# Reading a Nanobody Interface, One Substitution at a Time

The residue to look at first is a phenylalanine, the second residue of the target chain. It sits on an edge of greasy side chains, and much of the nanobody's surface gathers around it. The target is a Peptidase S24/S26A/S26B/S26C domain-containing protein from Alphaproteobacteria, and the sequence shown may be one domain of it.

Target sequence: MFKIFRVSGTSMQPTLVSGDYVLATSIVNNFLKKNSLVVFFDNTHSYIIKRIKEINKENLFLKSDNLATDSAFCQVPITRNKPIFLVLFIFKKK

Starting nanobody sequence: QVQLVESGGGLAKPGGSLRLSCVATGTISLMLIMGWYRQAPGKDRELVAEIAIGGITYYADSVKGRFTISRDDAKNAVYLQMSDLKSEDTAVYYCNIRTLKWRGGVLAQDSYWGQGTRVTVSS

This is the structural model for those sequences.
């Protein structure tokens, strides 16, 4: 399935800024790779967008594009059995 | 204002074919995702197929290999070619179009639904 997400926050600057939109797919199969943008639902009630730093059979290792916003997500991998959306297109605000 | 007009529903025999059409009228916007949903009596509405900008498609497992979604952006239209129809395909089929457009310096998303077209598959 496909989803449209509105970007908020600063963690993915300069790649994404608040007010941008992304189109993402749940069709992730073998398409997830290093440097893919992904969206996942964290256990605190929000969708999180991050970049894949590294990937193996069981885990995704994530990073923020904004170097000033190092986050705990970069230190703890995400299990690959978690629902994940792969970003296909970015729509920038003007 | 955008209105969606579905057509092509009707009665079919098992193994038959139908082609659904949905045409959007009104202000042109960037159509990100176009899709078909269906609702059988007493059941929840379910996703049948979607086609994204760029031509990437998604199909529910129950219709994969039997149905083909396509879009024609010049006509603001989305189509569902249904083949090898089964009695479980009996439902009201709804067109959905999700758009993105520039409004006063910001992007805005909208979603539009058709009124539905009935498909009945019976012996």
């Amino acid at each position: 399935m496909f989803k449209i997400f509105r970007v908020s926050g600063t963690s993915m600057q300069p790649t994404l800024v608040s007010g941008d939109y992304v189109l993402a797919t749940s069709i992730v199969n073998n398409f997830l790779k290093k440097n893919s943008l992904v969206v996942f639902f964290d256990n605190t009630h929000s969708y999180i967008i991050k970049r894949i730093k590294e990937i193996n059979k069981e885990n995704l290792f994530l990073k923020s594009d904004n170097l000033a916003t190092d986050s705990a997500f970069c230190q703890v991998p995400i299990t690959r059995n978690k629902p994940i959306f792969l970003v296909l297109f970015i729509f920038k605000k003007k | 204002q955008v209105q969606l007009v579905e057509s092509g529903g009707g009665l079919a025999k098992p193994g038959g074919s139908l082609r659904l059409s949905c045409v959007a009228t009104g202000t042109i916007s960037l159509m990100l995702i176009m899709g078909w949903y269906r609702q059988a009596p007493g059941k929840d509405r379910e996703l049948v197929a979607e086609i994204a900008i760029g031509g990437i498609t998604y199909y529910a497992d129950s219709v994969k290999g039997r149905f083909t979604i396509s879009r024609d952006d010049a006509k603001n239209a989305v189509y569902l070619q249904m083949s090898d129809l089964k009695s479980e395909d009996t439902a009201v089929y709804y067109c959905n179009i999700r758009t993105l457009k520039w409004r006063g310096g910001v992007l805005a998303q909208d979603s539009y639904w058709g009124q539905g077209t009935r498909v009945t598959v019976s012996s």

Everything said here about structure or binding was computed by a model, and none of it was measured at the bench. Residues are numbered sequentially along each chain as shown, not by an antibody numbering scheme.

The site on the target combines strands (F2, K3, I4; G19 to L23; L88, F89, F91) with loop residues M1, I27 and the lysines K92, K93 and K94. It is therefore a hydrophobic surface with a positively charged rim.

In the starting design, the binder's CDR1 placed L30, L32 and I33 over F91, I4, F2 and L23. In CDR2, the side chain of E50 hydrogen-bonded to the backbone of F2, while A52, I53, I56 and Y58 covered F2 and its neighbors. In CDR3, R98 also hydrogen-bonded to the backbone of F2, L100 and L107 covered Y21 and F91, W102 lay against K93 and K94, and Q109 touched I4.

## 1. L30R/L32I

Both substitutions were in the binder's CDR1. L30 rested on the target's F91, and L32 touched I4 and F91. The first swapped a greasy side chain for a long, charged one; the second kept the character and changed only the shape.

The predicted grip of the L30R/L32I variant on the target neither tightened nor loosened to any clear degree, so the best design so far stayed as it was. R30 kept only a faint contact with F91, while I32 held I4 and F91 and added L23. A plausible reading is that the extra hydrophobic contact at 32 made up for what was lost at 30.

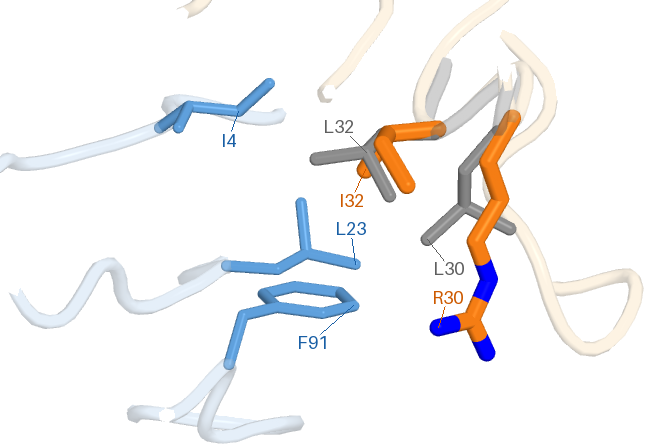
Close-up of L30R and L32I, with the old side chains in gray, the new ones in orange and the target's I4, L23 and F91 in blue. Throughout, dashed lines are the polar contacts of just the one model drawn; only those that persist from model to model count as bonds in the text.

## 2. I33R/Y58N

I33, in CDR1, was packed among the target's F2, I4 and L23. Y58, in CDR2, covered M1, F2 and I27. This round put a positive charge at the first position and a small polar amide at the second.

Taken alone, the I33R/Y58N variant may well bind the target far less tightly than the best design so far, according to the model. The starting design was kept. Neither new side chain could be placed with confidence, so there are no new contacts to interpret. The likely problem is polarity: both substitutions took hydrophobic surface away from a hydrophobic patch, though the round cannot say which did more harm.

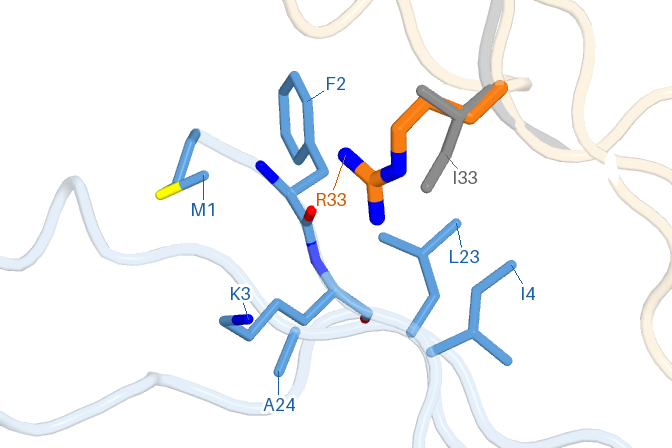
Close-up of I33R, laid onto the earlier design's pose, with the target's M1, F2, K3, I4, L23 and A24.

## 3. G54E/L107M

G54, in CDR2, made only a slight contact with the target's F89. L107, in CDR3, lay on Y21, F91 and K93. The substitutions gave position 54 a charged side chain and exchanged one hydrophobic residue for a more flexible one at 107.

What G54E/L107M did, basically, was reduce binding in the prediction, and the best design so far was unchanged. E54 now lay against F89. M107 kept Y21 and F91, gained a hydrogen bond from its own backbone to Y21, and let go of K93. Since contacts were gained as well as lost, they do not fully explain the result. One possibility is that position 54 suits glycine, the smallest and most flexible residue.

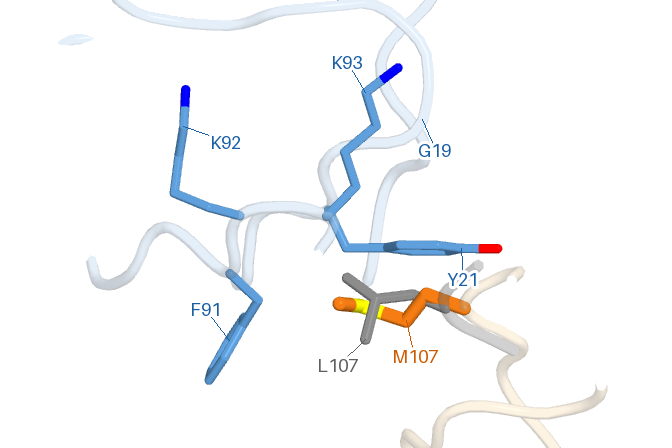
Close-up of L107M, with the target's G19, Y21, F91, K92 and K93.

## 4. L30F/G54P

L30 again started on the target's F91, and G54 was again just within reach of F89. Phenylalanine at 30 offered a larger, aromatic surface, and proline at 54 offered a rigid one.

The binder with L30F/G54P was predicted to underperform the best design so far, which was carried on unaltered. F30 still sat on F91, and P54 made a fuller contact with F89. On contacts alone, nothing looks wrong. Proline is far stiffer than glycine, so a strained CDR2 loop is a reasonable guess, but L30F has not been cleared of blame.

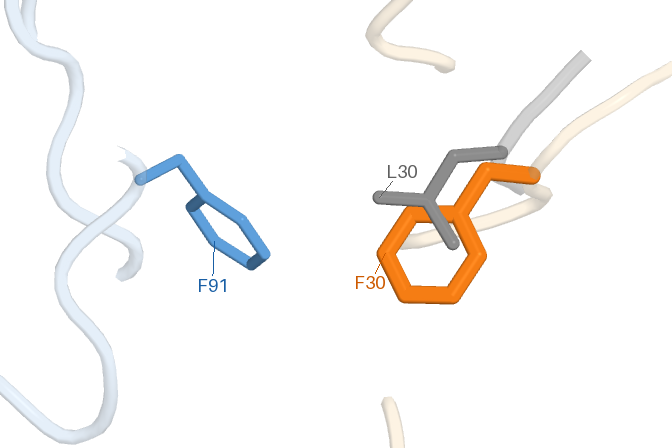
Close-up of L30F, with the target's F91.

## 5. G54I/Y58S

Here the small G54 near F89 became a bulky, branched isoleucine. Y58, which covered the target's M1, F2 and I27, became a serine, losing its whole aromatic ring.

The predicted grip of the G54I/Y58S variant on the target loosened greatly, and the starting design remained the best. The model gave no trustworthy placement for either new residue. Serine is too small to cover what tyrosine covered, which probably contributed, with isoleucine at 54 a possible second cause.

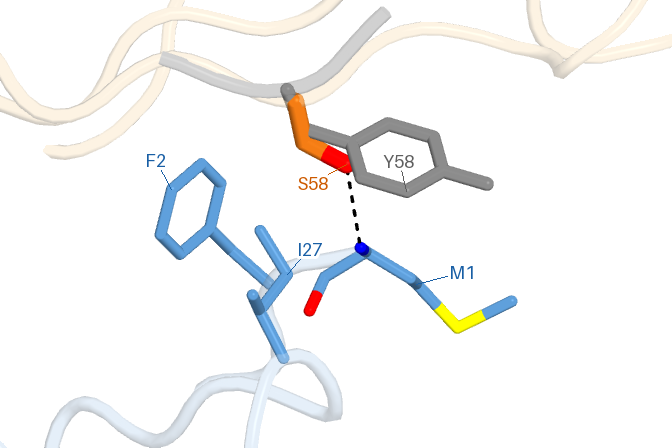
Close-up of Y58S, with the target's M1, F2 and I27.

## 6. L32Q/Y58F

L32 touched the target's I4 and F91, and glutamine put a polar amide there instead. At 58, phenylalanine kept the ring that lay over M1, F2 and I27 and removed only the hydroxyl.

Taken alone, the L32Q/Y58F variant may well bind the target much less tightly than the best design so far, as modelled. Neither substitution was kept. The new side chains had no reliable position. Glutamine's polarity is a poor match for I4 and F91, and that is the simpler suspicion, especially as isoleucine at 32 had been tolerated in round 1. Whether losing the tyrosine hydroxyl also mattered cannot be separated out.

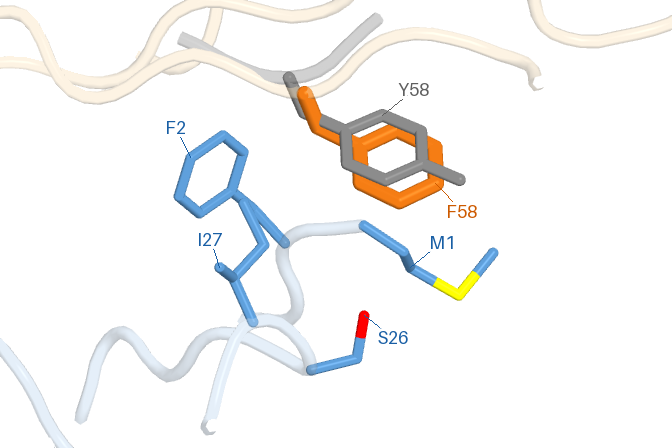
Close-up of Y58F, with the target's M1, F2, S26 and I27.

## 7. L30V/A52S

L30, on the target's F91, was trimmed to valine. A52, a small CDR2 residue set against F2 and L23, became serine, which is nearly the same size but polar.

What L30V/A52S did, basically, was reduce binding sharply in the prediction, so the design did not change. No dependable contacts came out of the model for either residue. Both substitutions look mild, and the contacts do not explain so large a drop. Serine's hydroxyl facing F2 and L23 is one candidate, but only a tentative one.

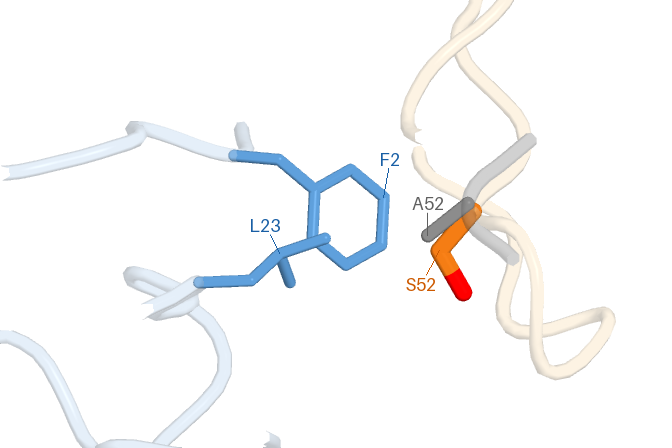
Close-up of A52S, with the target's F2 and L23.

## 8. I53L/Q109P

I53, in CDR2, rested on the target's F89. Q109, in CDR3, touched I4. Leucine has the same size as isoleucine but branches differently; proline replaced a polar side chain with a compact, nonpolar one.

The binder with I53L/Q109P was predicted to outbind the best design so far, and both substitutions were carried forward. L53 reached F91 as well as F89, P109 moved its contact from I4 to Y21, and I33, itself unchanged, added K3. The gain probably reflects better hydrophobic coverage of the target's aromatic residues, but the round does not divide the credit between the two.

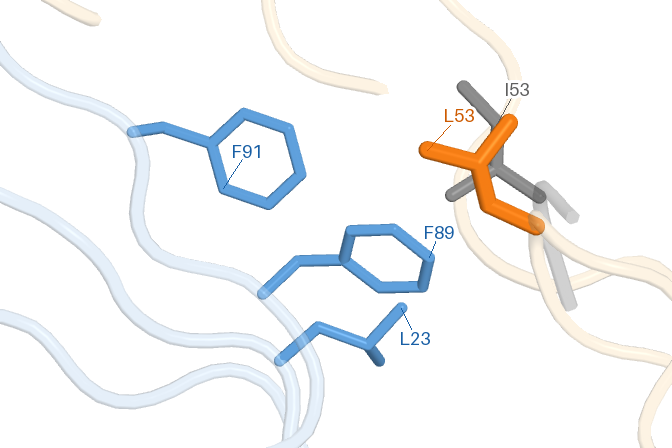
Close-up of I53L, with the target's L23, F89 and F91.

## 9. E50M/L53E

From here the comparison is with the design carrying L53 and P109. E50 hydrogen-bonded through its side chain to the backbone of the target's F2 and also packed on that residue. L53 covered F89 and F91. One substitution removed a negative charge, and the other introduced one.

The predicted grip of the E50M/L53E variant on the target loosened greatly, and L53 and P109 stayed in place with E50. Neither new residue settled into a credible position. Methionine's side chain cannot replace glutamate's hydrogen bond to F2, and glutamate at 53 sets a charge against aromatic surface. Either could have done the damage.

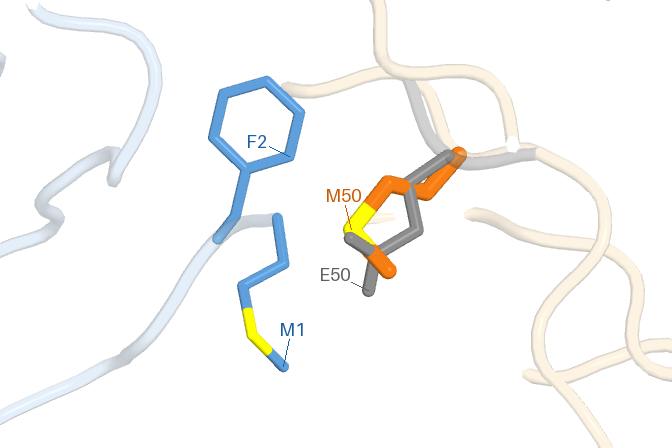
Close-up of E50M, laid onto the earlier design's pose, with the target's M1 and F2.

## 10. I33D/L53N

I33 now touched the target's F2, K3, I4 and L23, and L53 touched F89 and F91. Aspartate and asparagine are both smaller and far more polar than the residues they replaced.

Taken alone, the I33D/L53N variant may well bind the target far less tightly than the best design so far, in the model's estimate. The running design was retained. No confident placement emerged for D33 or N53. K3 might have seemed a partner for aspartate, but the rest of I33's surroundings are hydrophobic, and burying a charge there is likely costly.

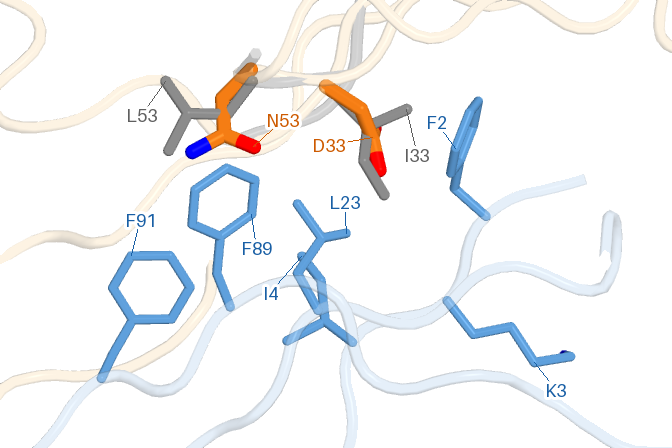
Close-up of I33D and L53N, laid onto the earlier design's pose, with the target's F2, K3, I4, L23, F89 and F91.

## 11. Y58P/L107V

Y58 still covered the target's M1, F2 and I27, and L107 lay on Y21 and F91. Proline removed the aromatic ring at 58, while valine shortened the side chain at 107.

What Y58P/L107V did, basically, was reduce binding by a wide margin in the prediction, and neither residue was adopted. The model could not place P58 or V107 with any certainty. Both substitutions gave up hydrophobic surface, which is a likely reason, though their shares are unknown.

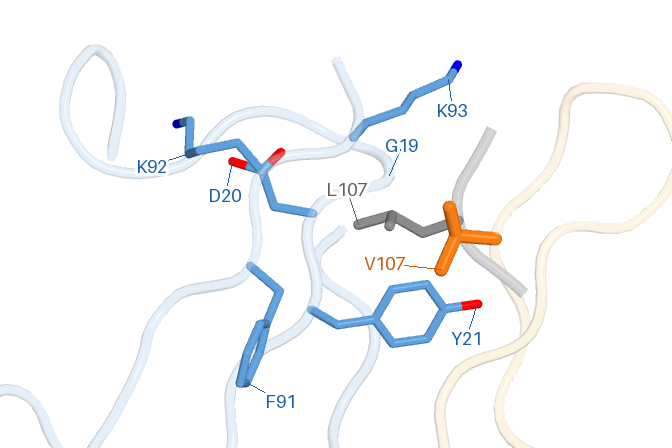
Close-up of L107V, with the target's G19, D20, Y21, F91, K92 and K93.

## 12. A52V/L53I

A52 touched the target's F2, and valine made it larger. At 53, leucine over F89 and F91 went back to the isoleucine of the starting design.

The binder with A52V/L53I was predicted to underperform the best design so far, so A52 and L53 were kept. V52 gained L23, but I53 touched only F89, and I33 lost K3. This mirrors round 8, when leucine arrived at 53 and the contacts with F91 and K3 appeared. It hints that leucine's shape suits this spot better, although A52V may share the blame.

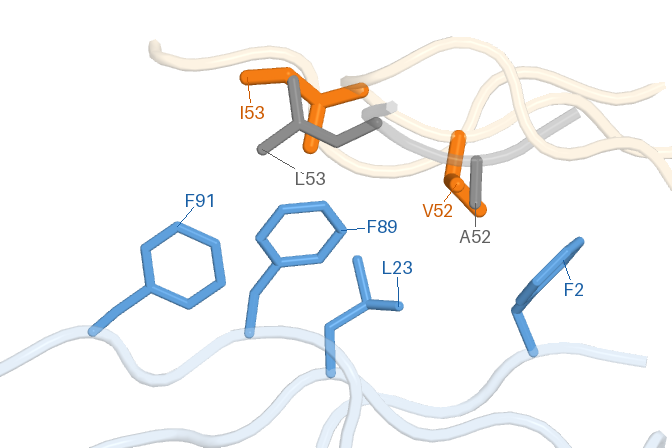
Close-up of A52V and L53I, with the target's F2, L23, F89 and F91.

## 13. L107W/P109W

Two neighboring CDR3 positions received the largest natural side chain. L107 had been on the target's Y21 and F91, and P109 on Y21.

The predicted grip of the L107W/P109W variant on the target loosened greatly, and the design stayed with L107 and P109. Neither tryptophan had a convincing position. Aromatic surface is not out of place beside Y21 and F91, so bulk is the likelier trouble: two such large groups may simply not fit.

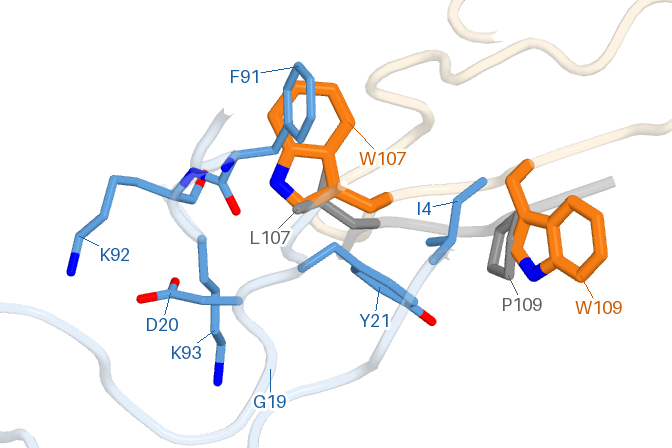
Close-up of L107W and P109W, with the target's I4, G19, D20, Y21, F91, K92 and K93.

## 14. G105A/P109A

G105, in CDR3, only grazed the target's K93. P109 lay on Y21. Alanine added a methyl group at the first position and took away proline's ring at the second.

Taken alone, the G105A/P109A variant may well bind the target about as tightly as the best design so far, on the model's evidence. With no clear advantage, it was not adopted. A105 formed a backbone-to-backbone hydrogen bond with K94, and A109 still touched Y21. Proline itself therefore seems not to be strictly needed at 109, unless the new bond at 105 covered for its loss.

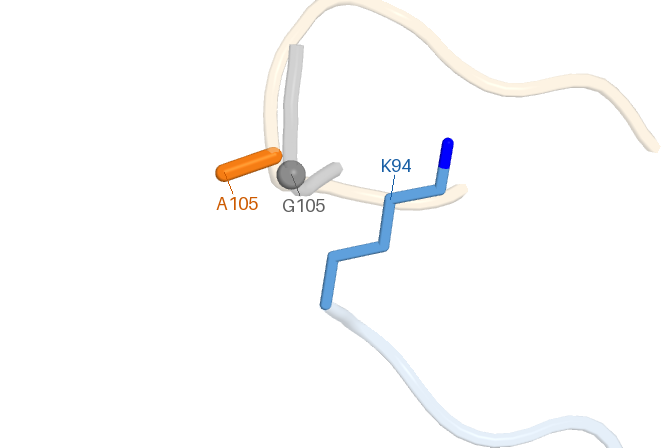
Close-up of G105A, with the target's K94.

## 15. L53E/L107I

L53 covered the target's F89 and F91, and L107 covered Y21 and F91. Glutamate returned at 53, this time beside a conservative isoleucine at 107.

What L53E/L107I did, basically, was reduce binding in the prediction, and both leucines stayed. E53 kept F89 but lost F91. I107 held Y21 and F91 and added K93. Glutamate's charge against an aromatic patch is the likelier weakness, since 107 kept its hydrophobic contacts.

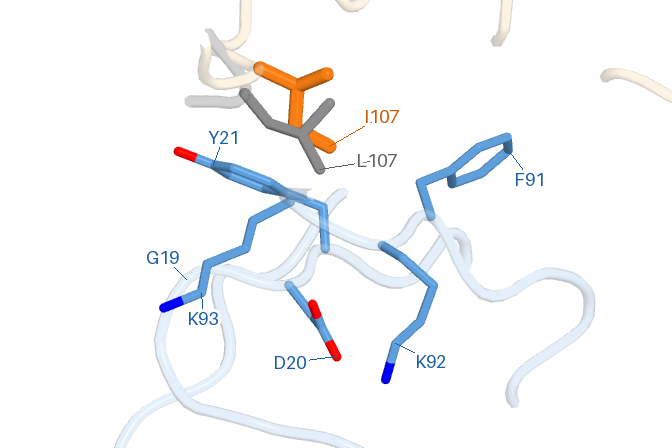
Close-up of L107I, with the target's G19, D20, Y21, F91, K92 and K93.

## 16. R98Q/K101A

R98, in CDR3, hydrogen-bonded through its side chain to the backbone of the target's F2. K101 had no steady contact with the target. Each substitution removed a positive charge from the binder.

The binder with R98Q/K101A was predicted to outbind the best design so far, and both substitutions were carried forward. Q98 came only marginally near I4, and A101, like K101, had no lasting contact. The contacts alone do not explain the gain, since a hydrogen bond disappeared. One inference is electrostatic: the target's site carries K3, K92, K93 and K94, so a less positive CDR3 should be repelled less.

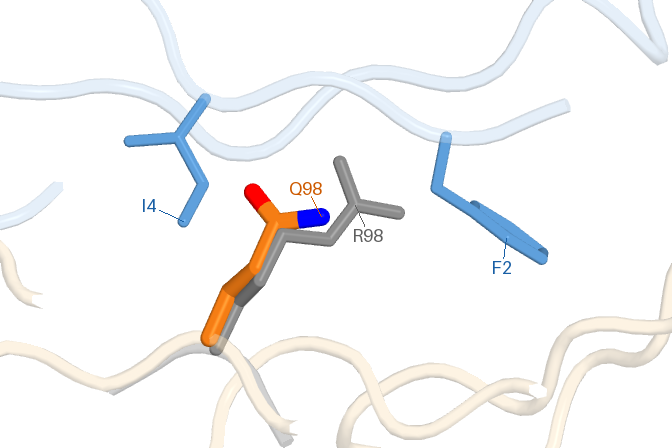
Close-up of R98Q, with the target's F2 and I4.

## The final design

The best design overall came from round 16. It carries I53L, Q109P, R98Q and K101A, and is predicted to bind far better than the starting design. The model has moderate confidence in its interface.

Final nanobody sequence: QVQLVESGGGLAKPGGSLRLSCVATGTISLMLIMGWYRQAPGKDRELVAEIALGGITYYADSVKGRFTISRDDAKNAVYLQMSDLKSEDTAVYYCNIQTLAWRGGVLAPDSYWGQGTRVTVSS

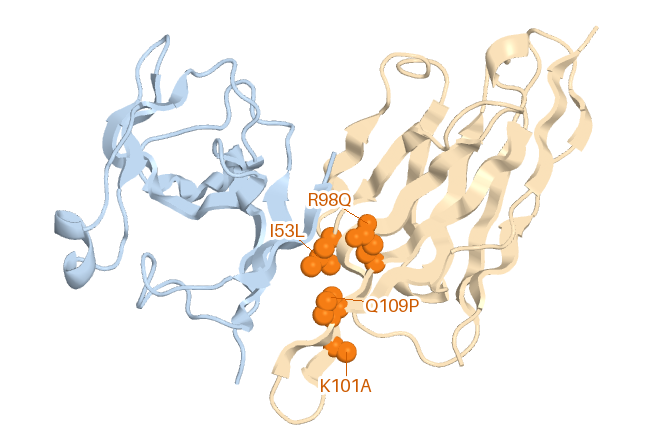
The whole final complex, with the target in pale blue, the binder in pale orange and the side chains that differ from the start shown as orange spheres.

## What this target wants from a binder

The predictions favor a hydrophobic binder surface centered on the target's F2 and extending to I4, L23, F89 and F91. At binder positions 32, 33 and 53 they favor greasy side chains. Polar or charged replacements there always appeared in weakened variants, while isoleucine was tolerated at 32. Leucine looks best at 53.

Position 58 appears to need tyrosine: every replacement, even phenylalanine, came with a large predicted loss, though always beside a second substitution. Leucine is the safest choice at 107, where no alternative was part of an improvement. Position 52 seems best left as alanine and 54 as glycine, with the same caution about paired changes. At 109, a small nonpolar residue such as proline or alanine appears sufficient.

E50 is the polar exception, worth keeping for its hydrogen bond to the backbone of F2. Around the target's lysines, the predictions favor avoiding surplus positive charge in CDR3, while W102 already covers that rim. Above all, they advise against placing charge over the aromatic patch, or adding bulk where the fit is already close.